# Reading side-chain replacements in a minibinder against a bacterial nuclease domain protein

The target was the Phage-Barnase-EndoU-ColicinE5/D-RelE like nuclease 2 domain-containing protein from Bacteria.

Target sequence: MQTFPCPYLNGDVELTDEREAHIAQTHPDLLPEYLPQVKQTLADPDQVRRSIRMSGARIFYRWFDDVRQGKYVVVVVVSETAPAERNWIITAYVTRRLINGEMEWQKN

Starting binder sequence: QETFRDRFAKIASRLPEKPNTESAEKEFRELFKKYQKLLKEGASEKEMSKALDEMEKFVDKYIKEDENN

Backbone model:
Amino acid sequence: MQTFPCPYLNGDVELTDEREAHIAQTHPDLLPEYLPQVKQTLADPDQVRRSIRMSGARIFYRWFDDVRQGKYVVVVVVSETAPAERNWIITAYVTRRLINGEMEWQKN
Amino acid sequence: QETFRDRFAKIASRLPEKPNTESAEKEFRELFKKYQKLLKEGASEKEMSKALDEMEKFVDKYIKEDENN
């Protein structure tokens, strides 16, 4: 299991081996190649949105010119507060457009 | 242990990222809230499994209906 610092959430975000394998299987245009960009997206996002579908979940977006000729990397994080605080990646993918969620924060 | 979290993730990952209808999104959101409440309360394995069964049943129905369009 890997963990990634996420200043926005004041903590680390977990990526389990099961979730990493799932994302690599369902989104081979992101993983394994662009795992560093997943880390960068959590560390320094361009925009964070609240998930409407999953209350308390956050959607992190960051643009990369060198990912698939220019795409957003999207990282969807579920946050749990009890019995213990845990933040974990449920899915990640690439997209050209920001579609999902309600804007919560953006850089600039 | 494969956790309730792993099972939830597999179920939720089957939904498309774009909502199909507002009512379907609302229904899943309520099922997710129920699951989260049970997780927070430390509910029994039986209660957690039942909530996940309900979520999976909804997703199965949603995908079947979407495939027919």
């Amino acid at each position: 299991m890997q963990t990634f610092p996420c200043p926005y959430l004041n903590g680390d975000v977990e990526l389990t081996d099961e979730r990493e394998a799932h994302i690599a299987q369902t989104h081979p245009d992101l993983l394994p190649e662009y795992l560093p960009q997943v880390k960068q997206t959590l560390a320094d996002p361009d925009q964070v949105r609240r998930s409407i579908r999953m209350s308390g979940a956050r959607i992190f977006y960051r643009w990369f010119d060198d990912v698939r000729q220019g795409k957003y990397v999207v990282v969807v994080v579920v946050s749990e507060t009890a019995p213990a605080e845990r933040n974990w990646i449920i899915t990640a993918y690439v997209t050209r457009r920001l579609i999902n969620g309600e804007m919560e924060w953006q850089k600039n | 242990q494969e956790t309730f979290r792993d099972r939830f993730a597999k179920i939720a990952s089957r939904l498309p990222e774009k909502p199909n209808t507002e009512s379907a999104e609302k229904e899943f959101r309520e099922l997710f809230k129920k699951y989260q409440k049970l997780l927070k309360e430390g509910a029994s394995e039986k209660e957690m499994s039942k909530a996940l069964d309900e979520m999976e049943k909804f997703v199965d129905k949603y995908i079947k209906e979407d495939e027919n369009n």

Every structure and outcome here came from computation, and none was measured in a lab.

## Round 1: F8I

F8, on the binder's first helix, lay against target M54, W88 and I90. The F8I variant was predicted to bind less tightly than the starting design, which remained the running best.

Of those partners, isoleucine kept only target W88, while binder K33 picked up target S55. The replacement was still hydrophobic, so the likely problem was shape: a shorter, branched side chain could not span the patch that the ring had covered.

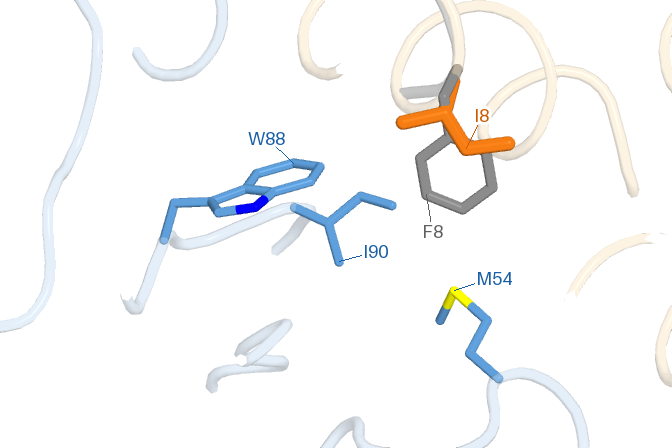
F8I beside target M54, W88 and I90, with the old side chain in gray, the new one in orange and target residues in blue. Each close-up shows one of several predicted models, with close polar atoms joined by dashes; the discussion ignores those that don't recur across predictions.

## Round 2: R5K+E17D+E25R

Binder R5, on helix 1, formed a salt bridge with target E80 and rested on target R86 and W88. Loop residue E17 touched target Y93 and made a backbone hydrogen bond to target N100, while E25, on helix 2, paired with target R53. With R5K+E17D+E25R, the model gave a far looser binder than the running best.

The binder could not be placed reliably, so there were no new contacts to read. Putting a positive charge next to target R53 was a plausible cause, but so was losing arginine's flat charged group at position 5, and the replacements were not tested separately.

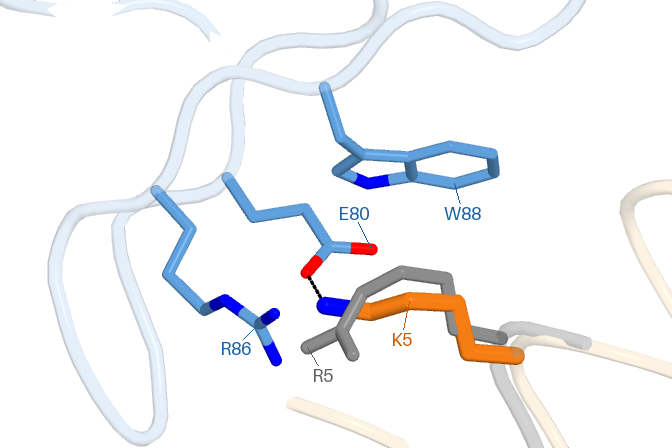
R5K with target E80, R86 and W88.

## Round 3: S13W

Binder S13, on helix 1, hydrogen-bonded to target R19. With S13W swapped in, the design ended up a far weaker binder in the prediction.

No dependable binding geometry emerged. Serine fits where there is little room, and the bulky indole probably could not be accommodated between this helix and the target.

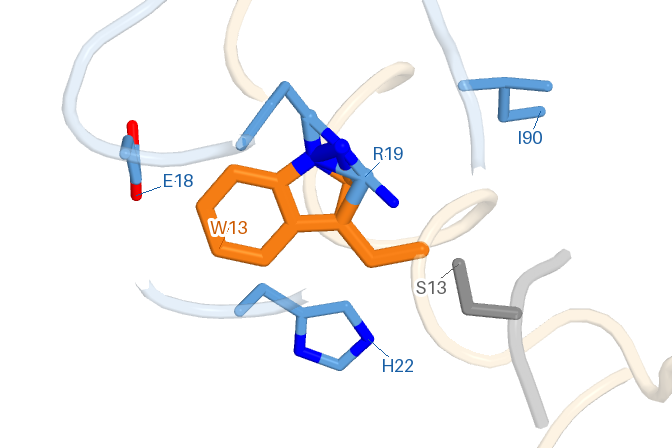
S13W with target E18, R19, H22 and I90.

## Round 4: R5A

This replacement removed the binder arginine that paired with target E80 and lay on target W88 and the like-charged R86. Engineered into the running best, R5A greatly loosened predicted binding.

Again the model found no placement it could trust. Since R5 changed alone, its salt bridge and broad packing surface apparently mattered much more than any repulsion from target R86.

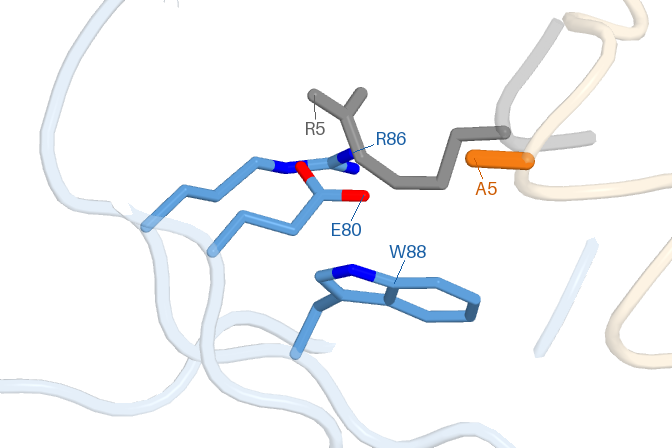
R5A with target E80, R86 and W88.

## Round 5: D6E

Binder D6, on helix 1, sat close to another negative charge, target E18. The D6E variant was predicted to bind more strongly, and it became the running best.

E6 only grazed target E18. The extra methylene may have given the carboxylate more freedom to find a comfortable position. That explanation was tentative, because later models still placed the two charges close together.

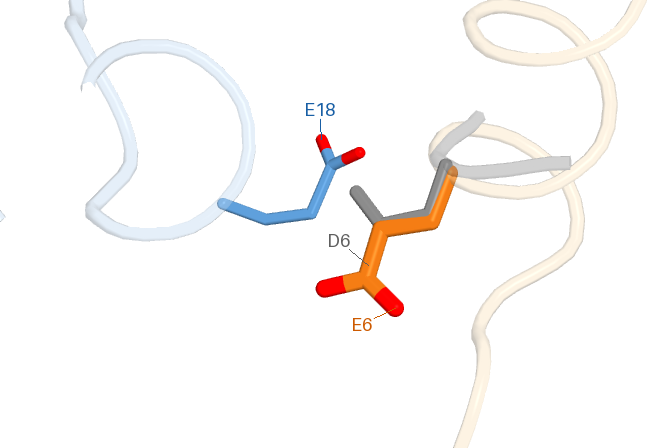
D6E with target E18.

## Round 6: E25L

Binder E25 held a salt bridge with target R53. When the binder took on E25L, the computed result was an improvement in binding, and the running best now carried D6E+E25L.

Leucine settled against target I52 and R53, and nearby contacts rearranged. Binder A12 and L15 made backbone hydrogen bonds to target R53, replacing the one from P16, and L15 stopped packing there. Binder E17 left target Y93 and hydrogen-bonded to target S51. Nonpolar contact with the isoleucine and the arginine's stalk may have repaid the lost charge pair in this setting, though the loop changes could also have contributed.

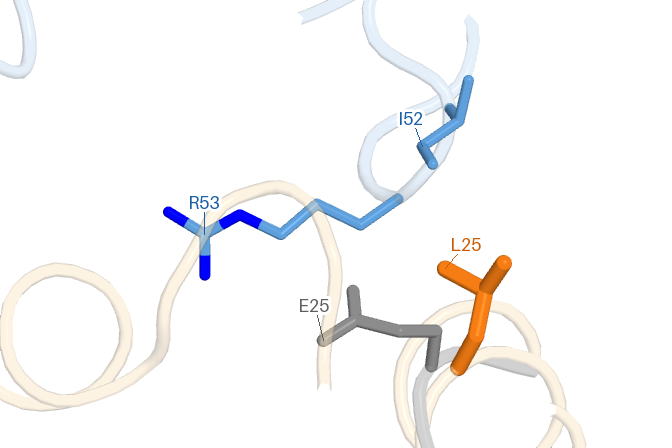
E25L with target I52 and R53.

## Round 7: N20L+L25E+R29D

Binder N20, in the loop, had no lasting target contact. On helix 2, L25 and R29 both leaned on target I52 and R53, and R29 also hydrogen-bonded to the backbone of target I52. The N20L+L25E+R29D variant was predicted to bind more tightly than the running best and replaced it. With glutamate restored at position 25, the design carried forward was D6E+N20L+R29D.

The new residues gathered around target R53. Binder L20 lay against it, and E25 regained the salt bridge and hydrogen-bonded to its backbone. D29 touched it too, making a backbone-to-backbone hydrogen bond there and further hydrogen bonds to target S55. The binder's loop returned to using the P16 backbone, E17 switched from target S51 to H27, and K10 touched target E18.

Exchanging a positive neighbor of target R53 for a negative one, with leucine alongside, plausibly made a better pocket for it. No single replacement could be given the credit.

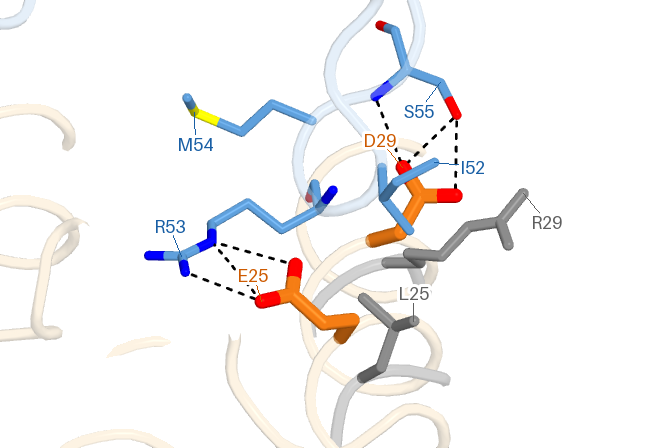
R29D and L25E with target I52, R53, M54 and S55.

## Round 8: Q36L

Binder Q36, on helix 2, only brushed target V78, S79 and E80. Evaluating Q36L gave a modelled binder about as tight as the running best, so the replacement was not kept.

Leucine made similarly faint contact with target S55 and E80. The position seemed too peripheral for a hydrophobic side chain to bury much surface.

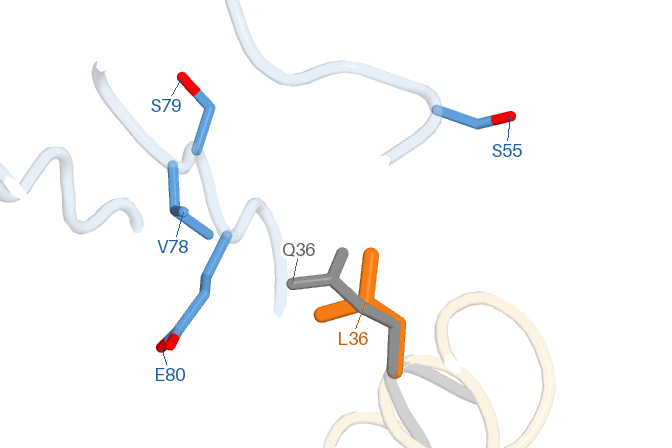
Q36L with target S55, V78, S79 and E80.

## Round 9: S13A+E25I+D66L

Binder S13 hydrogen-bonded to target R19 and touched target H22, E25 gripped target R53, and D66, near the binder's end, had no consistent partner. Swapping in S13A+E25I+D66L left a far weaker predicted binder.

Neither A13 nor L66 engaged the target steadily, and I25 offered only packing against target I52 and R53. Binder K10, P16 and E17 lost their links to target E18, R53 and H27, respectively. Stripping polar contacts from both helices at once may have caused the drop, but each replacement's share was unresolved.

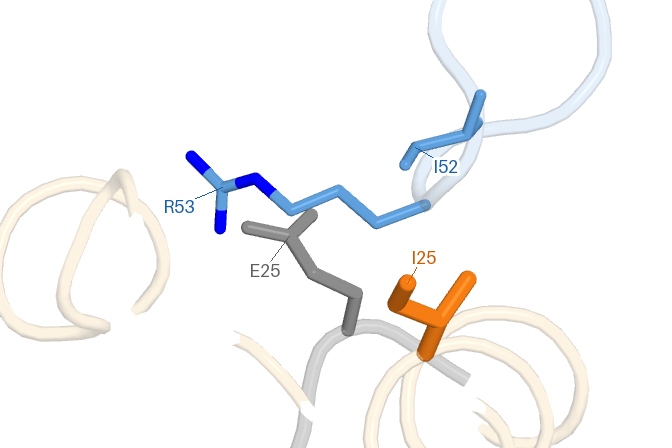
E25I with target I52 and R53.

## Round 10: K10R

Binder K10, on helix 1, rested against target E18. Built into the running best, K10R roughly preserved predicted binding, and lysine stayed.

Arginine merely skimmed target R19. Giving up the contact with target E18 at no evident cost suggested that it had contributed little.

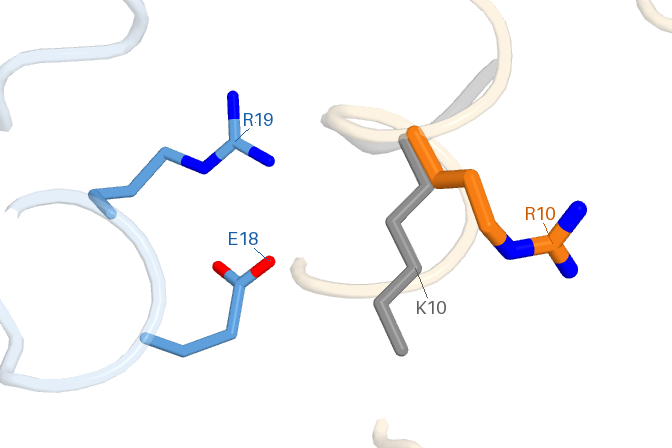
K10R with target E18 and R19.

## Round 11: F8G

This replacement deleted the binder ring that covered target M54, W88 and I90. The F8G variant was expected to bind far less strongly.

Glycine held no stable contact, and the binder shifted on the target. Binder R5 lost its salt bridge to target E80 and its packing on target W88, and hydrogen-bonded to the backbone of target A82 instead. Binder E6 moved onto target R86 and W88. Together with F8I, this suggested that filling the hydrophobic patch held helix 1 in register. Glycine may also have destabilized the helix.

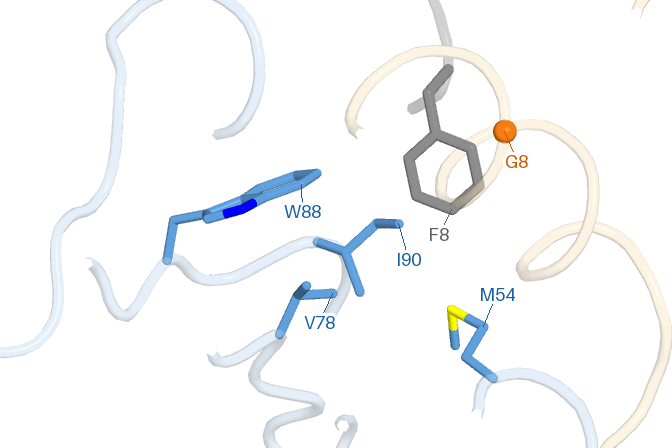
F8G with target M54, V78, W88 and I90.

## Round 12: E6N+A9Q+P19I

Binder E6 lay beside target E18, A9 nestled against target R19, W88 and I90, and loop residue P19 touched target I99 and N100. When the binder took on E6N+A9Q+P19I, the predicted result was a large loss of binding.

N6 had no steady partner, but Q9 kept alanine's neighbors and added a hydrogen bond to target E18. I19 left target I99 while keeping target N100, now with a backbone hydrogen bond. Elsewhere, binder K10 lost target E18, while Q1, E2 and E17 gained target P83, R86 and T91, respectively.

These contacts did not explain the loss. Crowding at position 9 or a floppier loop without proline were possibilities, neither tested alone.

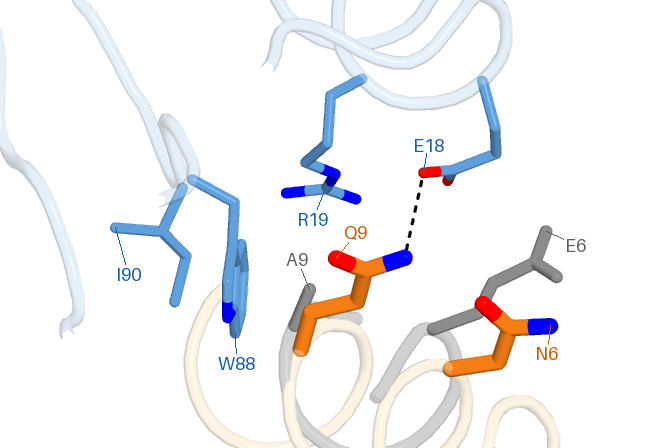
A9Q and E6N with target E18, R19, W88 and I90.

## Round 13: L39Y

Binder L39, late in helix 2, leaned on target E80. The L39Y variant was computed to bind about as tightly as the running best and was not adopted.

Tyrosine touched the same residue, while binder E6 stopped packing against target E18. There was apparently room for a ring here, but no new partner to reward it.

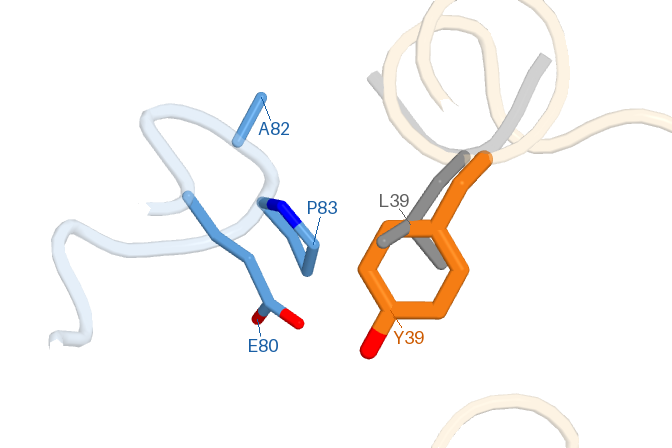
L39Y with target E80, A82 and P83.

## Round 14: K18F

Binder K18, in the loop, reached target R53 through a backbone hydrogen bond. With K18F, the prediction was for about as tight a binder as the running best, which stayed unchanged.

Phenylalanine kept that bond and added nothing. Because the interaction used the binder's main chain, the side chain's identity probably mattered little.

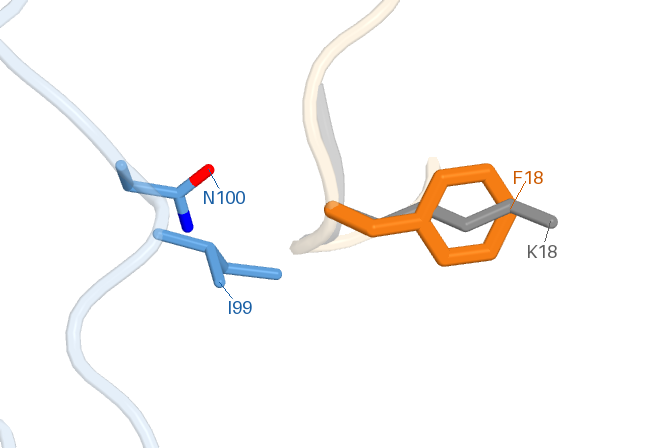
K18F with target I99 and N100.

## Round 15: E25Y

Binder E25 engaged target R53 through packing, a salt bridge and a hydrogen bond to its backbone. With E25Y swapped in, the binder ended up weaker in the model.

Tyrosine lay against target I52 and R53 without those polar bonds. Binder D29 also lost its backbone bond to target R53, and P19 came away from target N100. Leucine had helped with similar packing in round 6, but with N20 and R29 present. The difference could have reflected tyrosine's bulk, or glutamate being more useful alongside L20 and D29.

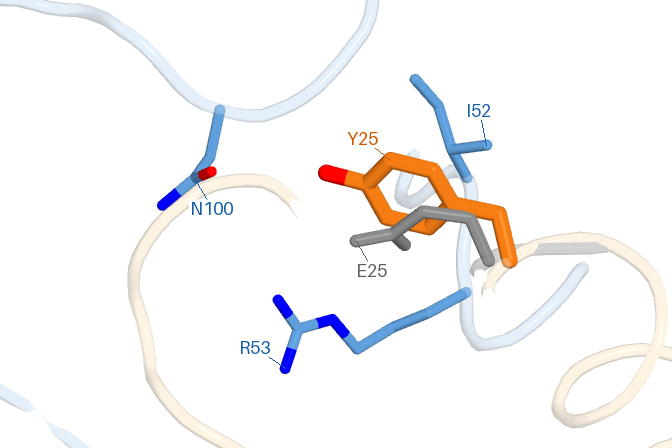
E25Y with target I52, R53 and N100.

## Round 16: S13T

Binder S13 hydrogen-bonded to target R19 and sat against target H22. Introduced into the running best, S13T left predicted binding about the same, and serine was retained.

Threonine touched target I90 and T91 instead, and binder K10 lost target E18. The serine hydrogen bond therefore looked replaceable, perhaps by this new packing. Set beside S13W, the result pointed to small size as the more important requirement.

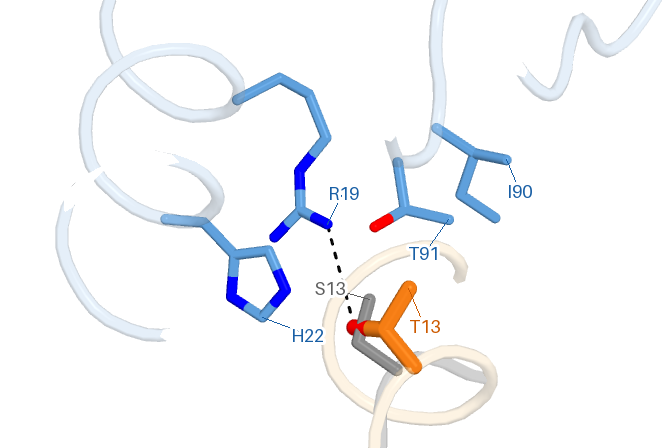
S13T with target R19, H22, I90 and T91.

## Round 17: F32L

Binder F32, on helix 2, pressed against target M54, S55 and V78. The F32L variant was predicted to bind far less strongly.

Leucine found no lasting contact, and the binder changed position. Binder R5 lost its salt bridge with target E80 and its packing on target W88, while E6 took up target R86 and W88 and K10 paired with target E18. The resemblance to F8G suggested that both phenylalanines, which shared target M54, were needed to seat the binder. New salt bridges did not compensate.

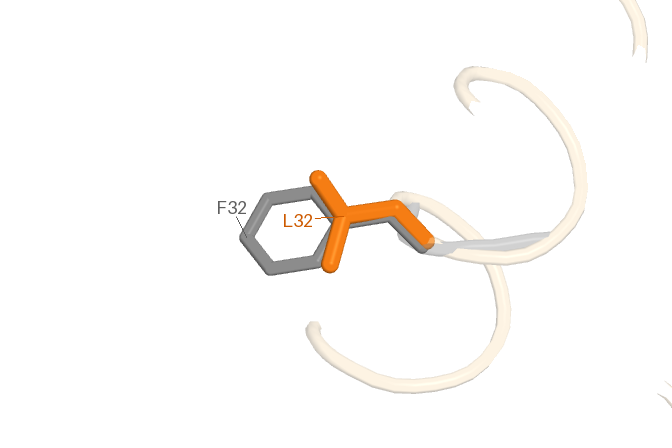
F32L, with the old binder laid onto the new pose.

## Round 18: E6I

Binder E6 touched target E18 despite their matching charges. When the binder took on E6I, the result was essentially no change in predicted binding, so glutamate stayed.

Isoleucine also rested on target E18. Binder K10 lost that residue, and E2 gained a salt bridge with target R86. Removing the charge brought no benefit, which suggested that glutamate suffered little repulsion here and that aspartate's short reach or poorer helix propensity had been the earlier drawback.

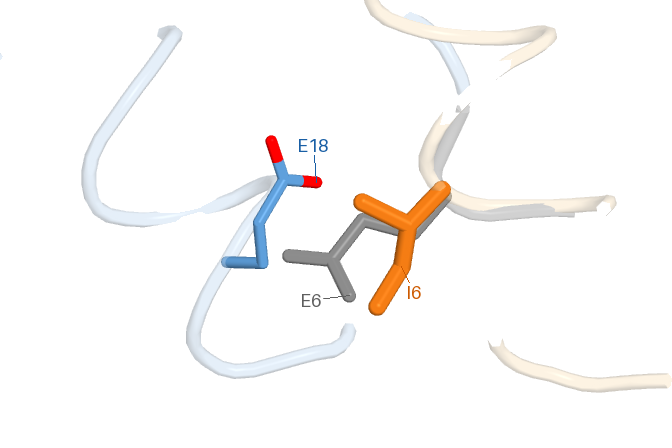
E6I with target E18.

## The overall best design

The top-ranked design came from round 7. It differed from the start by D6E+N20L+R29D and was predicted to bind far better, with a confidently modelled interface.

Final binder sequence: QETFRERFAKIASRLPEKPLTESAEKEFDELFKKYQKLLKEGASEKEMSKALDEMEKFVDKYIKEDENN

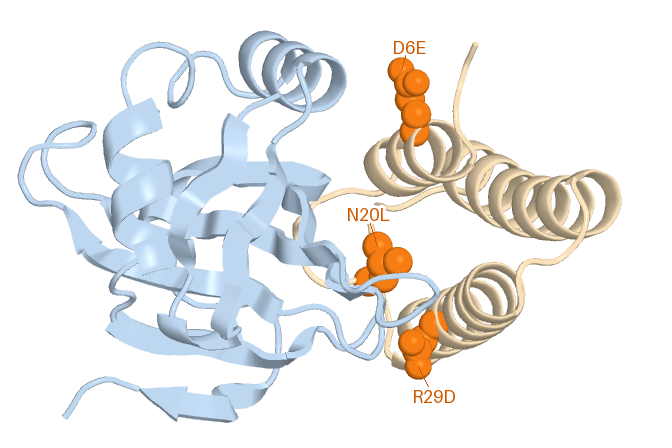
The whole final complex, with the target in pale blue, the binder in pale orange and the side chains that differ from the start as orange spheres.

## What this target wants from a binder

The predictions favored aromatic anchors on both binder helices: F8 over target M54, W88 and I90, and F32 over target M54, S55 and V78. They also favored arginine at binder position 5, pairing with target E80 and lying on target W88.

Around target R53 and S55, the preferred binder combination was nonpolar L20 with acidic E25 and D29, supported by loop backbone hydrogen bonds. Binder position 13 suited a small residue, serine or threonine. Position 6 did better with glutamate than aspartate and accepted isoleucine. Positions 10, 18, 36 and 39 tolerated the replacements tried without gaining from them.

The predictions argued against shrinking binder R5, F8 or F32, even to another hydrophobic residue in the case of the phenylalanines, and against large rings at positions 13 and 25. Keeping binder A9 and P19 and avoiding a positive charge at position 25 also looked prudent, although that evidence came only from combined replacements.